A histidine set among a cluster of arginines marks this site on the target, a histidine phosphatase family protein from Nitriliruptoria. The binder is a helical miniprotein of 77 residues. Both the complexes and the binding outcomes described here are computed, and none has been measured.

Target: MPLLLLRHVHAGDRRSWDGDDRRRPASERGRRQAVGIVEQYADLPVRRILTSPYTRCVESVEPLAAARGVEVERDDALAEGVPLDVVHRLFAQAGPDAVLCSHGDVIGMVVRDLHDRGVDVGGPDGLRWAKGSTWLLAGADPRRPASVRYLPPPQRP

Starting binder: MEEDLEKMSEEELQELAKEAYEDFIKEEIGREPTEEEKEKVAQALYASGDAEDLIEFLKKGPTEEELEEFIKEEMND

Co-folded model of the target and the binder:
Amino acid sequence: MPLLLLRHVHAGDRRSWDGDDRRRPASERGRRQAVGIVEQYADLPVRRILTSPYTRCVESVEPLAAARGVEVERDDALAEGVPLDVVHRLFAQAGPDAVLCSHGDVIGMVVRDLHDRGVDVGGPDGLRWAKGSTWLLAGADPRRPASVRYLPPPQRP
Amino acid sequence: MEEDLEKMSEEELQELAKEAYEDFIKEEIGREPTEEEKEKVAQALYASGDAEDLIEFLKKGPTEEELEEFIKEEMND
């Protein structure tokens, strides 16, 4: 039923990466977070997994996909820099119980938009989207969710 | 040793990162950070920053401009 908005896991410093930033991988810590996400989502339904095609995003969901027997679907509508209307169109198409993995700019934009429209995100202090965190959007229309809930990144071992 | 970051709580890491930022501005840049600068860093760490990443970045000796860009990118990456 809910839509799960996941920010990719820790991927190290962009300034230290030599090459195409779209190929910058999850860090070792990020890979541990991705495994932790499997456990964190154990009691949540997962029917589809859509992700930004950036390597760090794909790697954030690969353990979950393997554990749940669900394909990883790459979608440019979740890429860095996409505008809100592109994301909202994807929300309409994703269907129930979908995981959407994206970037801080996209998730921050969505959460700020919900806040600005009066959705209770936990007040101004609810404006957060840490690497490896999840926003759960409940209700029939994720563009206008009945409620939202923040799941912090998986705890360190 | 005493800075085993993986054992620290998120709150402890945020406090350590704020101290590291203030020490950097005082020792490497050569001035006191303003209250506004300290508040911006605290907000970024709370919203989407990674305290551990900031601590590690400061060890690399960035310029003020590089530090500002790093903080912005942590929120958006």

That histidine is the target's His8, and the binder's C-terminal Asp77 sits against it, reaching the target's Arg7, Arg14, Arg24 and Arg56. Nearby, the binder's fourth helix and the end of its second meet the target loop bearing Trp129. The starting design is our first lead, and each step makes one mutation in the current lead.

## Step 1: binder Glu66

The short version for isoleucine in place of Glu66: likely no change in predicted binding. This fourth-helix position only grazes the target's Arg15, whether its side chain is acidic or hydrophobic, so there seems to be little to gain or lose. We keep the starting design.

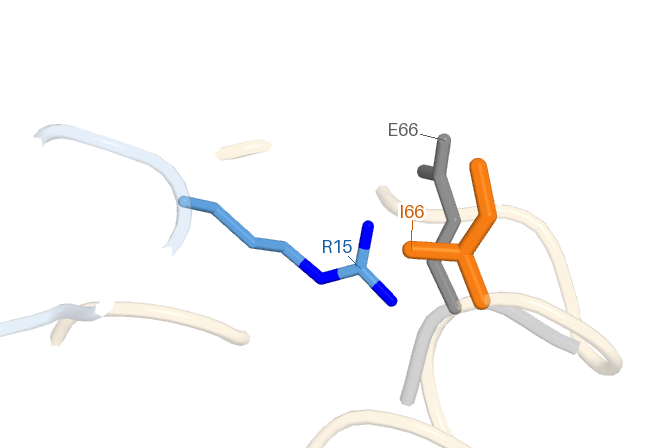
Isoleucine in place of binder Glu66 near target Arg15, with the old side chain gray, the new one orange and target residues blue. These views use one predicted model apiece and draw its polar contacts as dashes; the discussion ignores those that don't recur across predictions.

## Step 2: binder Glu73

Aspartate in place of Glu73 outperforms the current lead in the prediction. The glutamate, also on the fourth helix, hardly reaches the target's Arg14, whereas the aspartate forms a salt bridge with it. Being one methylene shorter probably puts the same charge in a more useful spot. Elsewhere, binder Ala47 settles against target Trp129, and binder Lys60 loses its salt bridge to target Asp13. Asp73 is carried forward.

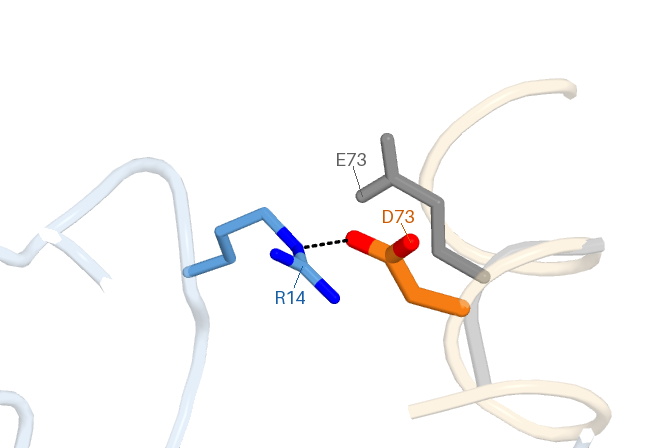
Aspartate in place of binder Glu73, with target Arg14.

## Step 3: binder Met75

Isoleucine in place of Met75 is a predicted loss for binding. Both residues make a backbone hydrogen bond from the fourth helix to the target's Trp129, but only methionine also packs against it. A flexible, unbranched chain presumably fits there in a way the shorter, beta-branched one cannot. Binder Tyr46 also loses its hydrogen bond to the backbone of target Asp125. Methionine stays.

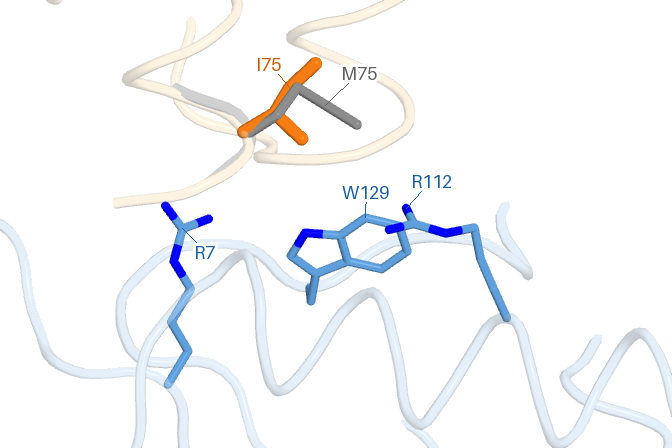
Isoleucine in place of binder Met75, with target Arg7, Arg112 and Trp129.

## Step 4: binder Phe70

What aspartate in place of Phe70 does to modelled binding is weaken it sharply. The phenylalanine, on the fourth helix, lies against the target's Asp13, and the aspartate trades that for a salt bridge to target Arg15. Farther off, binder Tyr46 and Ala47 lose contacts with target Asp125, Arg128 and Trp129. I would infer that the ring helps seat the binder, and that a new ion pair cannot replace it. We keep Phe70.

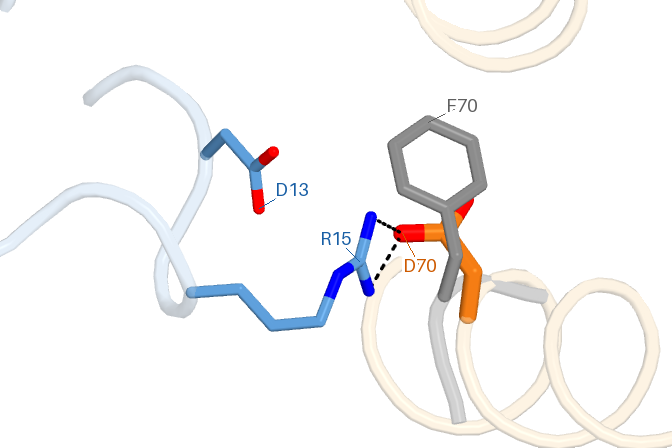
Aspartate in place of binder Phe70, with target Asp13 and Arg15.

## Step 5: binder Glu6

Proline in place of Glu6 raises a flag for a possible loss of predicted affinity. In the current lead this loop glutamate only brushes the target's Arg156, and proline makes no lasting contact. That seems too little to explain the result, but binder Tyr46, Ala47 and Asp53 also lose contacts with target Asp125, Trp129 and His10, respectively. Proline's constrained backbone may shift the pose indirectly. The lead is unchanged.

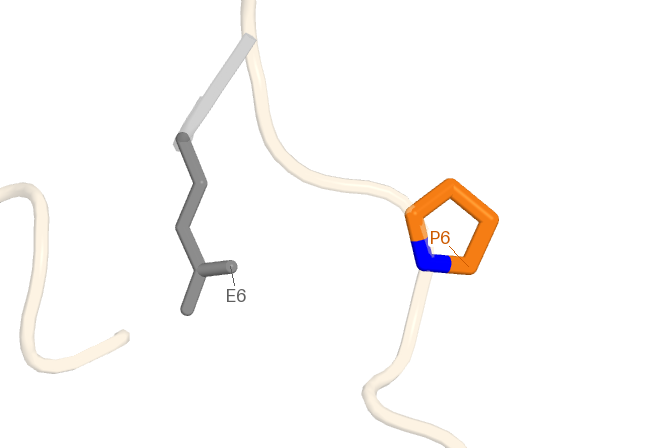
Proline in place of binder Glu6, with the old binder laid onto the new pose and no target residue close enough to draw.

## Step 6: binder Asn76

In short, leucine in place of Asn76 probably leaves predicted binding where it is. At the end of the fourth helix, either residue hydrogen-bonds backbone to backbone with the target's Gly104 and Asp105, and rests against Asp105. The main chain appears to do most of the work, which would explain why the amide is dispensable. Asn76 stays.

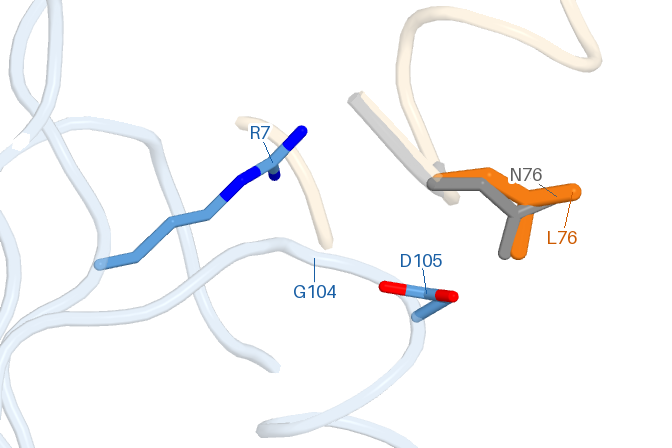
Leucine in place of binder Asn76, with target Arg7, Gly104 and Asp105.

## Step 7: binder Glu74

Against the current lead, aspartate in place of Glu74 comes out ahead in the calculation. This fourth-helix residue keeps both its backbone hydrogen bond to the target's Arg7 and its salt bridge to target Lys131. Around it, binder Ser48 gains a backbone hydrogen bond to Arg7 and packs against target Trp129, while binder Ala47 and Met75 give up some contacts with target Trp129 and Ala130. The shorter acid may let the binder settle differently, though these exchanges do not clearly explain the gain. Asp74 joins the lead.

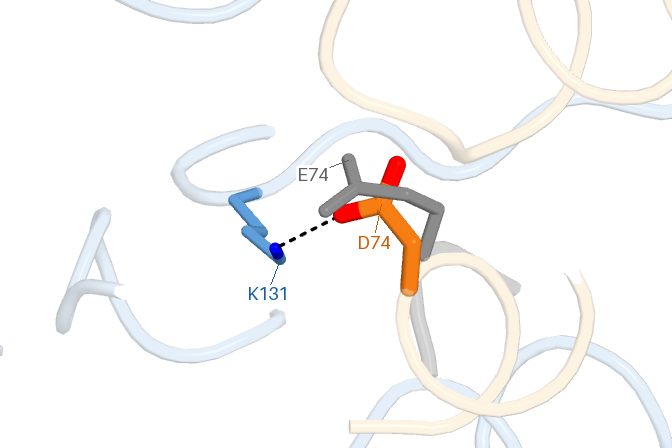
Aspartate in place of binder Glu74, with target Lys131.

## Step 8: binder Asp77

Asparagine in place of Asp77 is a heavy loss for predicted binding. The terminal aspartate forms salt bridges with the target's Arg14, Arg24 and Arg56, and backbone hydrogen bonds with its Arg7, His8 and Gly104, despite lying near the like charge of target Glu80. With asparagine, the binder cannot be placed reliably at all. Since the side chains are almost the same shape, charge is the likely cause, as fits a pocket so rich in arginine. We keep Asp77.

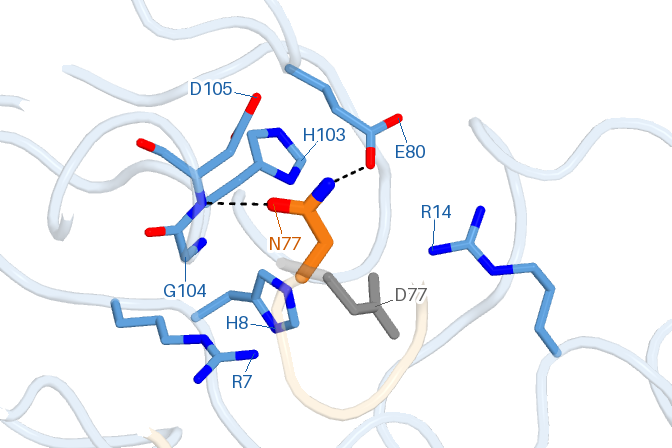
Asparagine in place of binder Asp77, with target Arg7, His8, Arg14, Glu80, His103, Gly104 and Asp105.

## Step 9: binder Asp73

The computed effect of asparagine in place of Asp73 is to weaken binding greatly. The aspartate packs against the target's Arg14 and pairs with its charge, even with target Asp13 close by. The neutral amide holds no persistent contact. Binder Ala47 and Ser48 pick up contacts along target residues 129 to 131, but binder Ser48, Asp50 and Phe70 let go of target Trp129, Arg29 and Asp13, respectively. Taken with step 2, this suggests the position needs both short reach and negative charge. Asp73 remains.

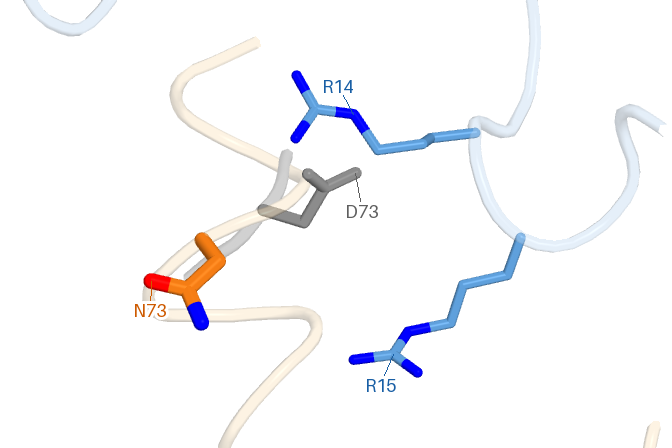
Asparagine in place of binder Asp73, with target Arg14 and Arg15.

## Step 10: binder Met75

Lysine in place of Met75 is flagged for a possible large drop in predicted affinity. In the current lead, methionine's only steady contact is a backbone hydrogen bond to the target's Arg7, yet with lysine no trustworthy pose emerges. A positive charge near target Arg7 and Arg112 is plausibly repelled. Since isoleucine also fell short, the position seems to prefer a side chain that is both uncharged and flexible. Methionine stays again.

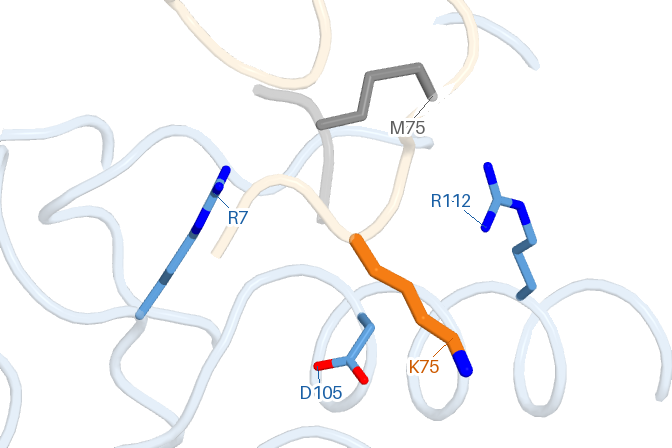
Lysine in place of binder Met75, with the variant laid onto the earlier design's pose beside target Arg7, Asp105 and Arg112.

## Step 11: binder Phe57

For methionine in place of Phe57, the short answer is likely worse binding in the model. From the third helix, phenylalanine lightly touches the target's Asp13 and Arg15, and methionine brushes only Arg15. So small a difference hardly explains the outcome, although the ring may also support the binder's own fold. Phe57 is retained.

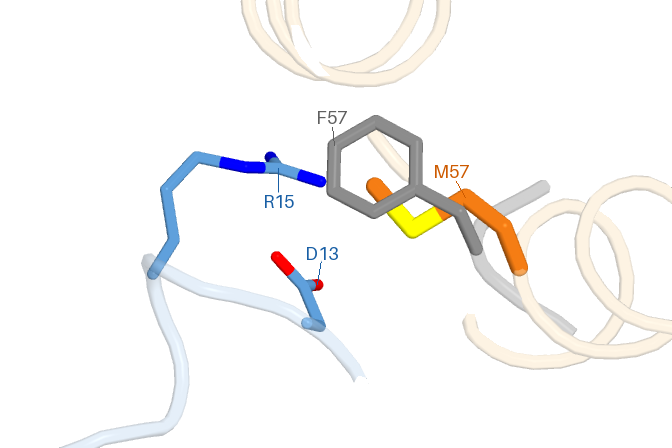
Methionine in place of binder Phe57, with target Asp13 and Arg15.

## Step 12: binder Ser48

Alanine in place of Ser48 is predicted to outperform the current lead. In the loop after the second helix, both residues make a backbone hydrogen bond to the target's Arg7 and pack against its Trp129. The new contacts are elsewhere, as backbone hydrogen bonds from binder Tyr46 to target Arg128 and from binder Met75 to Trp129. A methyl group may suit the tryptophan better than a hydroxyl, letting the neighbours draw in. Ala48 is carried forward.

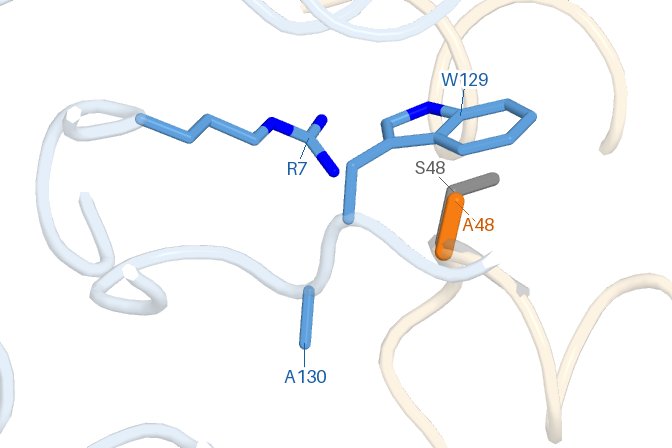
Alanine in place of binder Ser48, with target Arg7, Trp129 and Ala130.

## Step 13: binder Glu6

Glycine in place of Glu6 is binding-neutral in the prediction. The glutamate skims the target's Arg32 and Arg156, and glycine still skims Arg156. The side chain seems expendable, so the earlier result with proline more likely reflects backbone constraint than lost charge. The lead keeps Glu6.

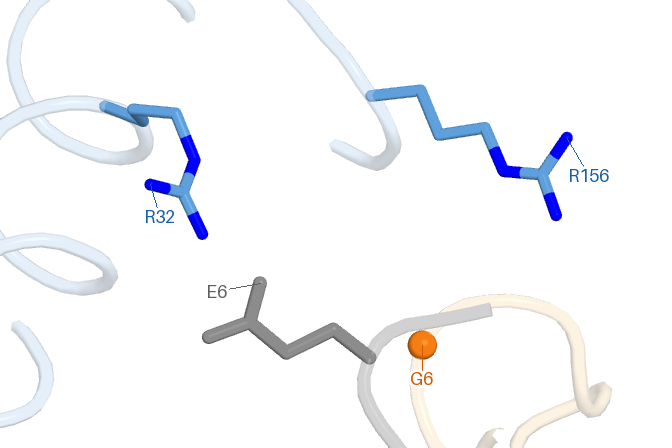
Glycine in place of binder Glu6, with target Arg32 and Arg156.

## Step 14: binder Leu13

What phenylalanine in place of Leu13 does to predicted binding is weaken it. The leucine, on the first helix, makes only glancing contact with the target's Arg156, and phenylalanine makes none that lasts. Hydrogen bonds from binder Tyr46 to target Arg128 and from binder Lys60 to target Ser16 also disappear. The larger ring may disturb how the binder's helices pack, but that is a guess. We keep Leu13.

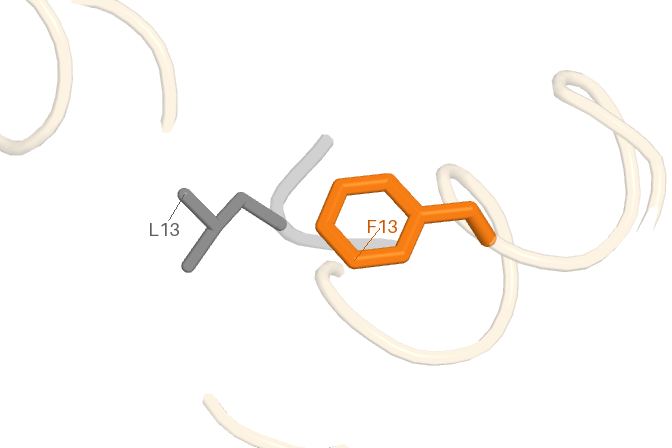
Phenylalanine in place of binder Leu13, with the old binder laid onto the new pose and no target residue near enough to draw.

## Step 15: binder Asp74

Tryptophan in place of Asp74 carries a warning of a possible steep fall in computed affinity. The backbone hydrogen bond to the target's Arg7 survives, but the salt bridge to target Lys131 goes, and binder Asp77 takes up that lysine while coming close to target Asp21. Binder Ala48 loses target Arg7 and Trp129, and binder Tyr46 loses its hydrogen bond to target Arg128. Added bulk and lost charge may both contribute, consistent with the smaller acid faring best here. Asp74 stays.

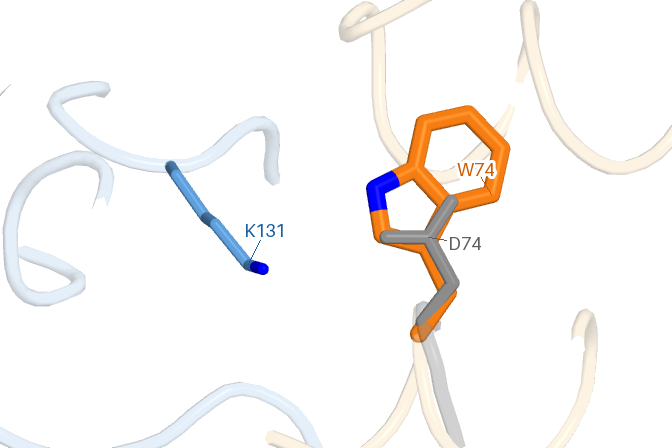
Tryptophan in place of binder Asp74, with target Lys131.

## Step 16: binder Asp53

The upshot of isoleucine in place of Asp53 is likely much worse predicted binding. From the third helix, aspartate packs against and hydrogen-bonds to the target's His10, and forms a salt bridge with its Lys131. Isoleucine packs against His10 and target Gly12 but can make neither polar interaction, and packing alone seems a poor substitute. Binder Tyr46 also loses its hydrogen bond to target Arg128, and binder Phe70 comes off target Asp13. Asp53 is retained.

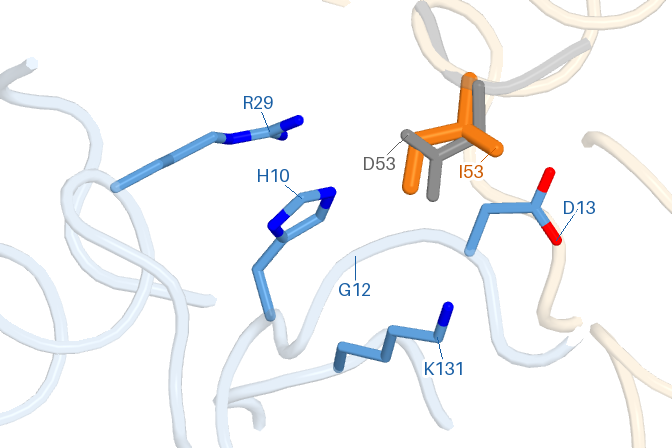
Isoleucine in place of binder Asp53, with target His10, Gly12, Asp13, Arg29 and Lys131.

## What this target wants

The best design is the lead from step 12, carrying Ala48, Asp73 and Asp74. It is predicted to bind far better than the starting design, with a confidently modelled interface.

Final binder: MEEDLEKMSEEELQELAKEAYEDFIKEEIGREPTEEEKEKVAQALYAAGDAEDLIEFLKKGPTEEELEEFIKDDMND

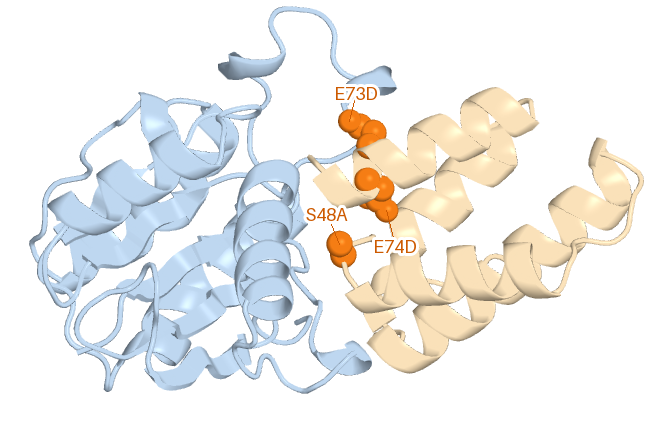
The whole final complex, with the target pale blue, the binder pale orange and the side chains that differ from the start as orange spheres.

Above all, the predictions favor short acidic side chains facing the target's basic residues. Binder Asp77 fills the arginine pocket, Asp73 pairs with target Arg14, and Asp74 and Asp53 share target Lys131, with Asp53 also engaging target His10. Binder Asp50 and Glu52 meet target Arg29, though neither was varied.

Around these charges, the models prefer a small nonpolar residue at binder position 48 against target Trp129, methionine at 75, phenylalanine at 57 and 70, and leucine at 13. Binder Tyr46 and Ala47, also never varied, hold the target's stretch from Asp125 to Trp129, and many of the poorer variants loosen that hold. Binder positions 66 and 76 tolerate the hydrophobic residues tried, and position 6 accepts glycine but fares worse with proline.

The predictions argue against neutralizing the aspartates at binder positions 53, 73, 74 and 77, against a positive or beta-branched side chain at 75, and against trading the ring at 70 for another acid, even on so basic a surface.